Side-chain swaps in a minibinder against a minor tail protein

The target was a minor tail protein from Phyllobacteriaceae, or possibly one domain of it: MLIREQVRTLLAAAAPPGWNVQKGNGRALPEPSVCPCIVVAIPNESVSRGAQRKRREPRLTVSAFIAETVGGDDQCDDASIWIEAALDADPTLGGVCQDCTHVESSVTPYPGGERPIWELSLTYHLRVS

The starting design was a 63-residue helical minibinder: SREEKKEALIETARGLVEAGLSIENALSVLNAIFPRIYKASPEELEEVREEIMAEIERLKAQQ

Predicted starting complex, target first:
Amino acid sequence: MLIREQVRTLLAAAAPPGWNVQKGNGRALPEPSVCPCIVVAIPNESVSRGAQRKRREPRLTVSAFIAETVGGDDQCDDASIWIEAALDADPTLGGVCQDCTHVESSVTPYPGGERPIWELSLTYHLRVS
Amino acid sequence: SREEKKEALIETARGLVEAGLSIENALSVLNAIFPRIYKASPEELEEVREEIMAEIERLKAQQ
Repeated sequence: MLIREQVRTLLAAAAPPGWNVQKGNGRALPEPSVCPCIVVAIPNESVSRGAQRKRREPRLTVSAFIAETVGGDDQCDDASIWIEAALDADPTLGGVCQDCTHVESSVTPYPGGERPIWELSLTYHLRVS
Repeated sequence: SREEKKEALIETARGLVEAGLSIENALSVLNAIFPRIYKASPEELEEVREEIMAEIERLKAQQ
């Protein structure tokens, strides 16, 4: 899908060194060895009828996974800064949508193992046409 | 080092412009992440802006 690929391109350009932007849209927890990483997904979209064409409002989810024993929540805060900066600067995402608005953030720890994983999840509401 | 930071900032801005952002929007991204992620000064950001503008001018002249 064009939107997911464009978001991956923008985030790859903005990412600090060492970040991996994944090409898949899987929901499985990544292995700590590939962290820090980004997963971009569009889990759903709203479709309604407009006067001349369908209106599509996808829901974009950007997940940052960080494998840190100490300070994972602080690293999630840092990731939120650069991810939001990259996506908020141009609400058209370089021309692939009409609008892109941040609507939700969450941080979820996944304890266990030698390196626990933290997930920062950013949700955006898109308007395509 | 200062030179490594400057190179990283230029590469970031160039990548964003290549992805379709305006120069101003690409610099807005750098301004948002600059002091926290790269720990650089406003003077360093202005130098990066000048070099990106010069690079774009050079590319236009080649076409």

The site was a largely nonpolar surface formed by two target helices and the adjoining loops, with Q6, L10 and A13 on one helix and D78, I81, W82, A85, A86 and A89 on the other. Every structure and outcome described here is a computational prediction, and none came from an assay.

On the binder's first helix, L16 met target A13, while A19 touched target L10 and made a backbone hydrogen bond to target Q6. Binder L21, in the following loop, lay against target L10 and D90. The binder's second helix presented N25, V29, I33, R36 and I37, with R36 forming a salt bridge to target D78. Swaps always refer to the binder, and each was judged against the current lead, the best design up to that point.

The first trial, I23→V, shortened a second-helix residue that had no steady contact with the target. The model said the swap left binding about the same. Valine made no lasting contact either, so the missing carbon probably mattered little, and the starting design was kept.

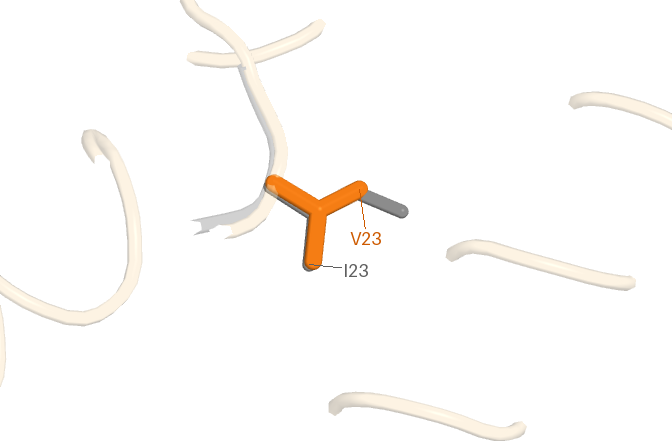
The I23→V swap, with the old side chain gray and the new one orange; target residues, blue in close-ups, are too distant to appear here. Only one of the repeated predictions is pictured each time, with dashes for its possible hydrogen bonds; the text counts only contacts that most of the models share.

Trial 2 changed the same noncontacting isoleucine by I23→T. This variant's affinity was estimated to be higher, and it became the current lead. Threonine also stayed off the target, but binder I37 gained a contact with target I81. Since the similarly sized valine had done nothing, the hydroxyl may have been responsible, through an indirect effect that the contacts did not explain.

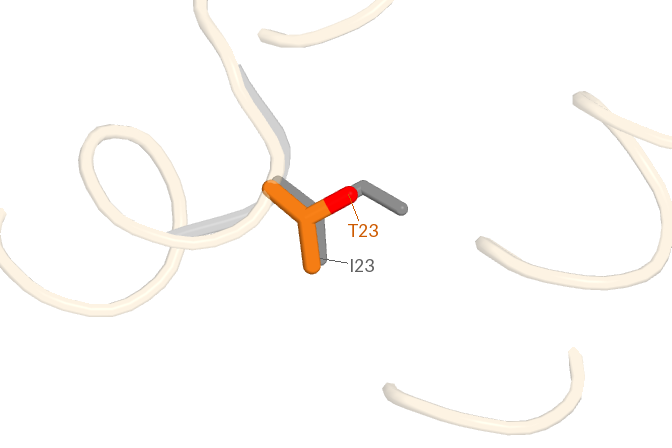
The I23→T swap, with no target residue near enough to draw.

Trial 3 combined V29→L and A32→Y. The valine had rested on target A85 and A86, and the alanine had only grazed target I81 and A85. The pair greatly impaired predicted binding. Leucine extended its reach to target A89 and tyrosine lay on target A85, while binder N25 lost its packing against target A89. Extra bulk may have propped the closely fitting helices apart, though neither swap could be blamed individually.

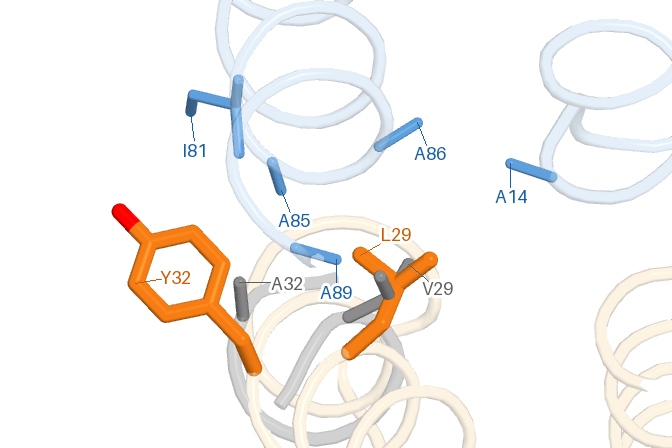
V29→L and A32→Y beside target A14, I81, A85, A86 and A89.

Trial 4 paired N25→S with I33→L. The asparagine had touched target A89 and hydrogen-bonded to its backbone, and the isoleucine had leaned on target W82. The model returned weaker binding. Both new residues kept those interactions, but binder I37 lost target I81. A small shift in helix packing seemed possible, although this trial could not say which swap was responsible.

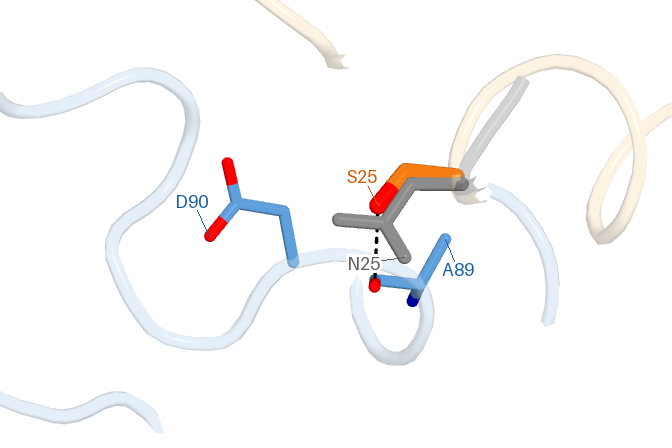
N25→S beside target A89 and D90.

Trial 5 made I33→L alone, at the residue facing target W82. When it was introduced into the current lead, predicted binding was weakened. Leucine still touched the tryptophan, so the difference presumably lay in shape, with the β-branched isoleucine fitting better. This swap could have accounted for the preceding loss without any contribution from the serine.

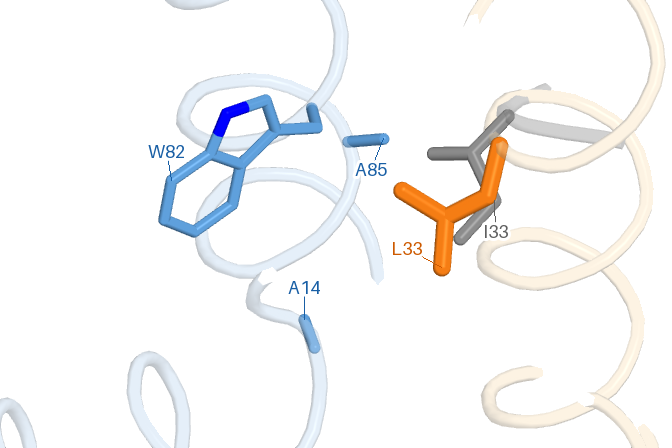
I33→L among target A14, W82 and A85.

Trial 6 brought A26→I and R36→N into the second helix. The alanine had no steady target contact, and in the current lead the arginine touched target I81 without its original salt bridge. The model said the pair strengthened the interface, and both swaps were carried forward. Isoleucine made no steady contact, and asparagine stayed on target I81. Elsewhere, binder T12 gained packing against target A13, and binder N25 against target D90. Better internal packing or removal of a long charged side chain might have settled the binder, but the two effects were not separated.

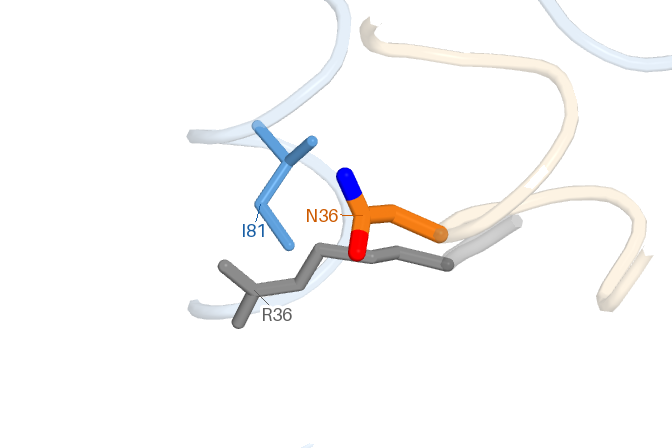
R36→N beside target I81.

Trial 7 made L27→M at a second-helix position with no regular partner on the target. Affinity was estimated to be close to that of the current lead, which was retained. Methionine likewise stayed clear of the interface and was probably an adequate hydrophobic substitute.

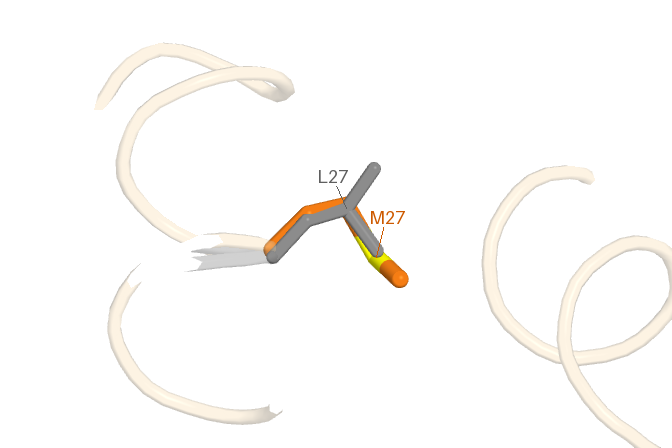
The L27→M swap, with no target residue in drawing range.

Trial 8, V29→F, put an aromatic ring where valine had sat on target A85 and A86. The swap impaired modelled binding. Phenylalanine kept both partners and added target A14, but binder T12 lost its packing on target A13. Target alanines allow a helix to approach closely, and a large ring there may have disturbed the seating of the binder's other contacting helix.

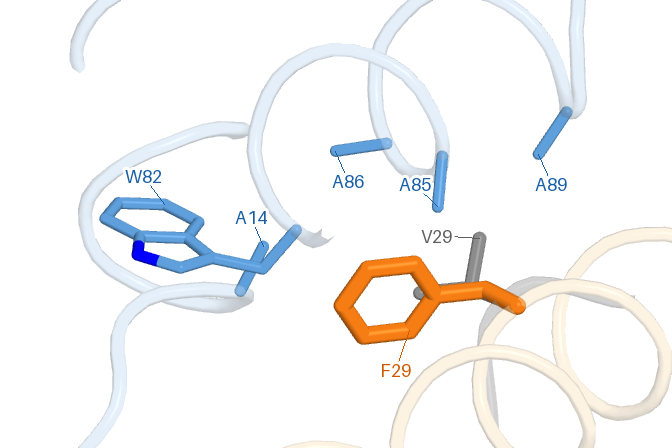
V29→F among target A14, W82, A85, A86 and A89.

Trial 9, N25→A, trimmed a residue that hydrogen-bonded to the backbone of target A89 and touched both A89 and D90. The prediction came back essentially unaltered, and asparagine was kept. Alanine retained only the packing on target A89. The hydrogen bond apparently offered little net gain, as can happen when water is an equally good partner.

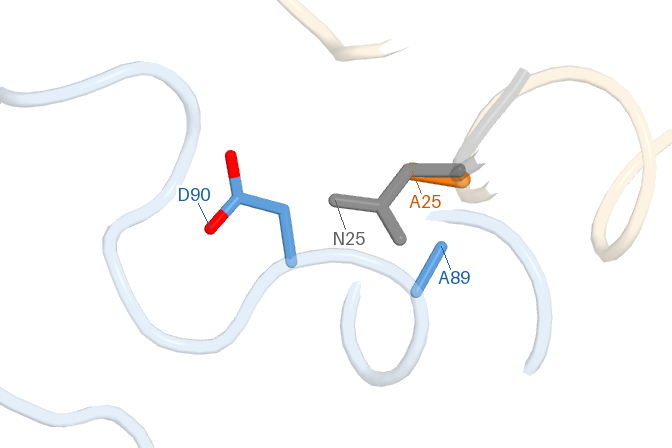
N25→A beside target A89 and D90.

Trial 10 combined I33→L, at the contact with target W82, and A40→G, at a loop position with no steady target contact. With both in the current lead, predicted binding was greatly weakened. Leucine touched target A14 and W82, and glycine remained out of contact. Packing was lost between binder T12 and target A13, binder N36 and target I81, and binder I37 and target P16. The drop exceeded that for I33→L alone in the earlier lead, suggesting that glycine added to the cost.

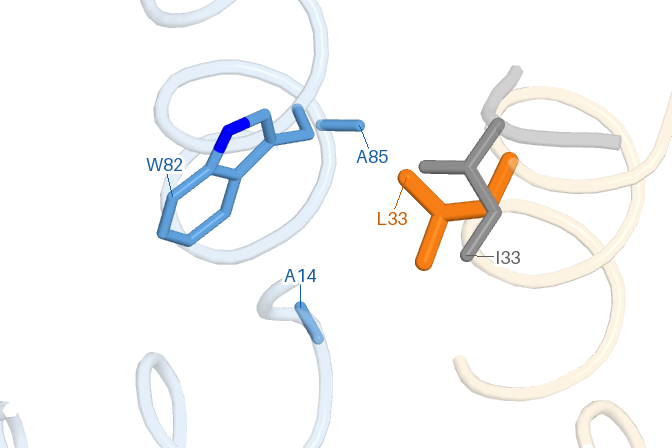
I33→L with target A14, W82 and A85.

Trial 11 made A40→G by itself, removing a methyl group that had no steady hold on the target. The model said this weakened the interface. Glycine found no partner, and although binder I33 gained target A14, binder L21, N36 and I37 lost target D90, I81 and P16, respectively. The greater backbone freedom of glycine may have loosened the end of the second helix and altered how the binder sat.

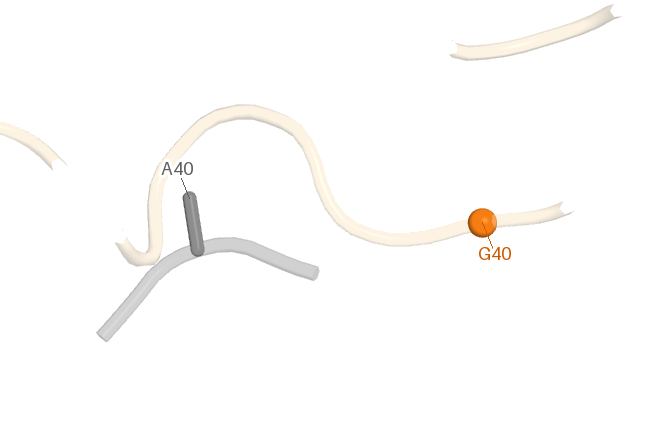
A40→G, with the old binder laid onto the new pose and no target residue close enough to draw.

Trial 12 joined T12→F to I37→M. The threonine had touched target A13 and hydrogen-bonded to its backbone, while the isoleucine had nestled among target P16, D78, I81 and W82. Affinity was estimated to be far below that of the current lead. The variant could not be placed reliably, leaving no new contacts to interpret. Losing the hydroxyl, adding a bulky ring or exchanging a compact branched side chain for a flexible one could each have contributed.

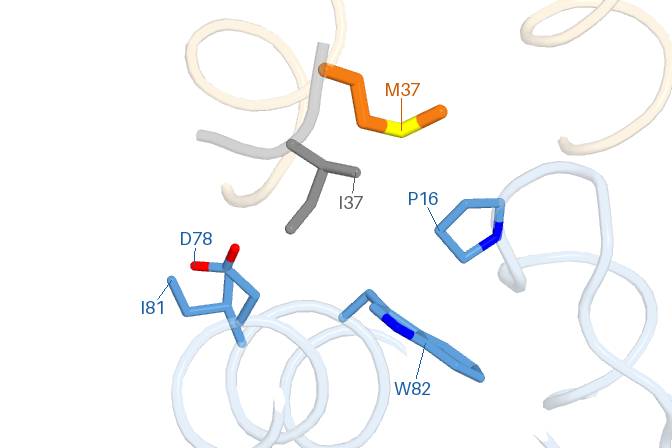
I37→M, with the variant laid onto the earlier design's pose beside target P16, D78, I81 and W82.

Trial 13 made I10→L in the binder's first helix, at a residue without a steady target contact. The swap hardly moved predicted binding and was not kept. Leucine also stayed off the target, which may be why an exchange that was costly at binder position 33 was tolerated here.

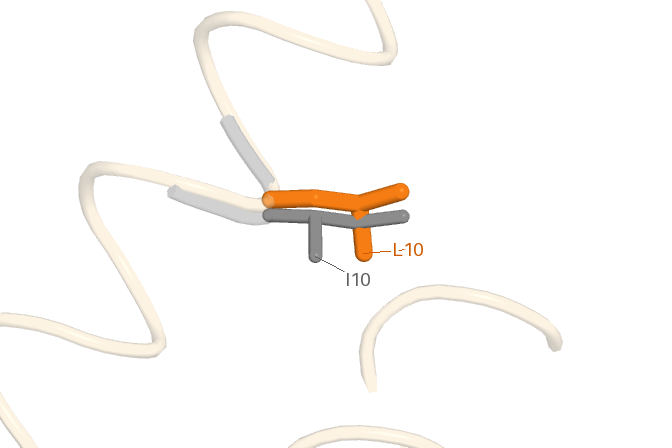
The I10→L swap, with no target residue near enough to show.

Trial 14 combined N25→F and V29→L. The asparagine had contacted target A89, including its backbone, and D90, and the valine had covered target A85 and A86. The model returned severely impaired binding. No trustworthy bound arrangement emerged, so crowding over the target alanines was only a plausible guess. It fitted the other variants that enlarged binder V29, although leucine was never tested there alone.

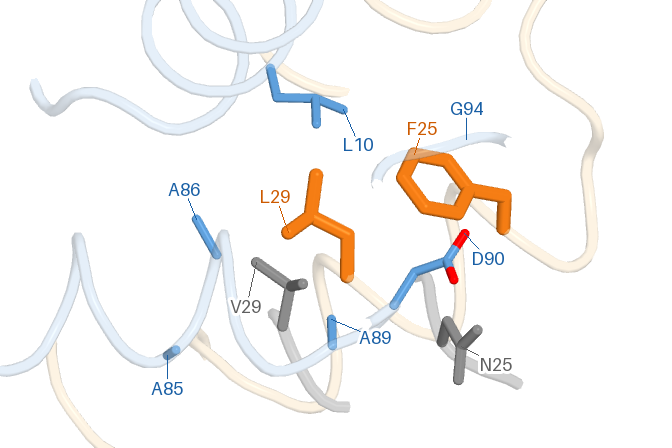
V29→L and N25→F with target L10, A85, A86, A89, D90 and G94.

Trial 15 made A19→L and L21→M around the end of the first helix. Both old residues had touched target L10, with the alanine also making the backbone hydrogen bond to target Q6 and the leucine reaching target D90. When the pair entered the current lead, computed binding fell sharply. The new leucine met target T9 and L10 without the hydrogen bond, and methionine merely brushed target L10. Binder A8 gained target P17, but binder T12 lost both interactions with target A13, and binder N25 lost target D90. Together the swaps probably displaced the first helix.

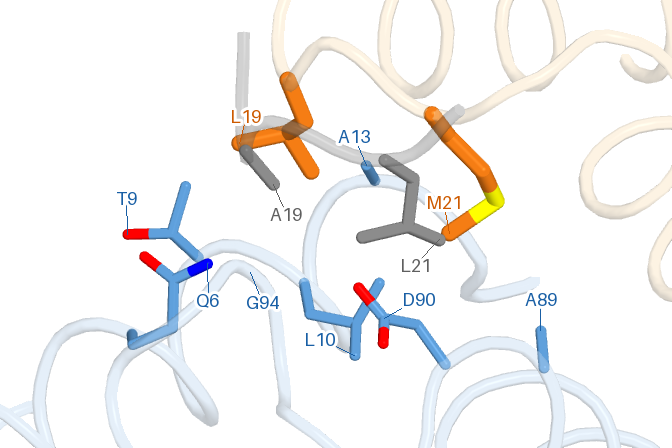
A19→L and L21→M with target Q6, T9, L10, A13, A89, D90 and G94.

Trial 16, N25→M, again replaced the asparagine that lay on target A89 and D90 and bonded to the A89 backbone. The model said binding remained about as strong, and the current lead stayed. Methionine touched both residues without the hydrogen bond, supporting the inference from alanine that this bond was dispensable.

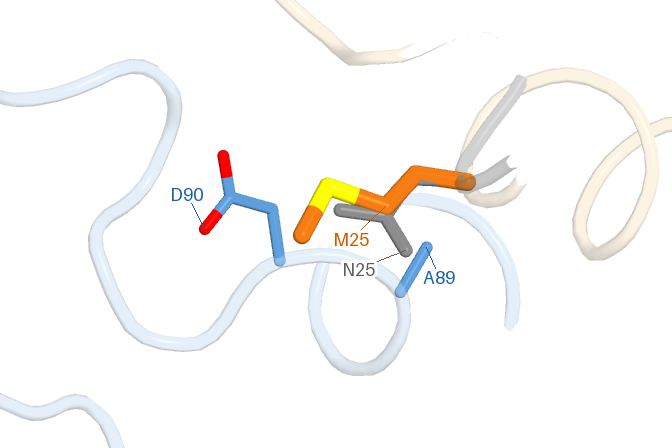
N25→M beside target A89 and D90.

Trial 17 made E50→D in the third helix, where glutamate had no steady target contact. Estimated affinity was close to that of the current lead, and the swap was set aside. Aspartate preserved the charge and also stayed off the target, so the interface presumably felt little difference.

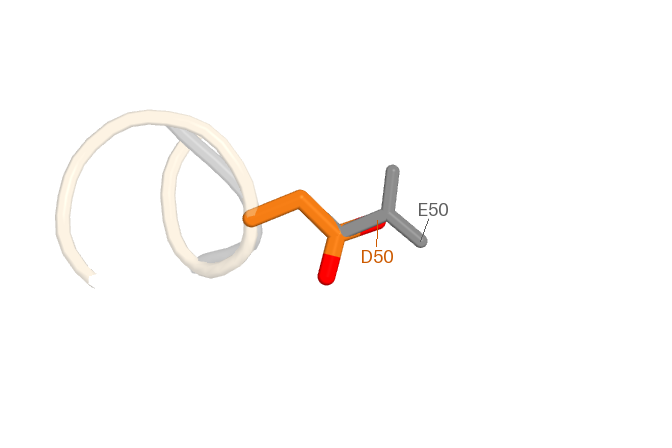
The E50→D swap, with no target residue close enough to draw.

The best design came from trial 6 and carried I23→T, A26→I and R36→N. It was predicted to bind far better than the start, with a confidently modelled interface.

Its sequence was: SREEKKEALIETARGLVEAGLSTENILSVLNAIFPNIYKASPEELEEVREEIMAEIERLKAQQ

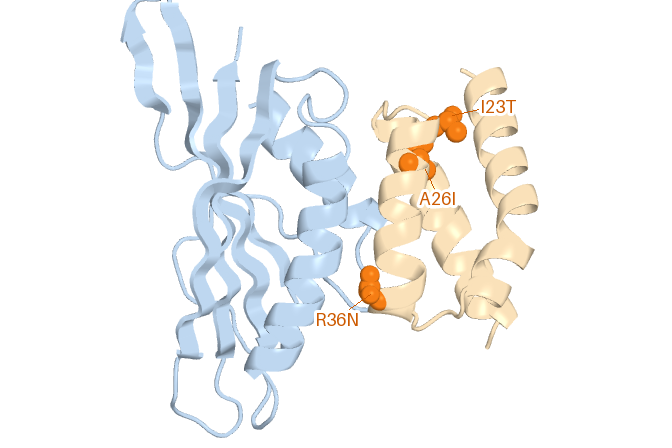
The final complex, with the target pale blue, the binder pale orange and side chains that differ from the start as orange spheres.

The predictions favored compact hydrophobic side chains along the binder's second helix: V29 over target A85 and A86, I33 against target W82, and I37 among target P16, D78, I81 and W82. Beside them, binder N36 touched target I81 and binder Y38 touched target P17. Across the site, binder T12 and L16 covered target A13, and binder A19 and L21 covered target L10, with hydrogen bonds from T12 to the target A13 backbone and from A19 to target Q6. The case for keeping binder T12, A19, L21 and I37 rested on paired swaps, whereas single swaps supported V29 and I33.

Binder position 25 was more forgiving, accepting alanine or methionine. The predicted gains came from a polar threonine at noncontacting position 23 and from isoleucine at 26 together with asparagine at 36. The predictions argued against extra bulk at position 29, leucine at 33, the combined reshaping of 19 and 21, and glycine at loop position 40.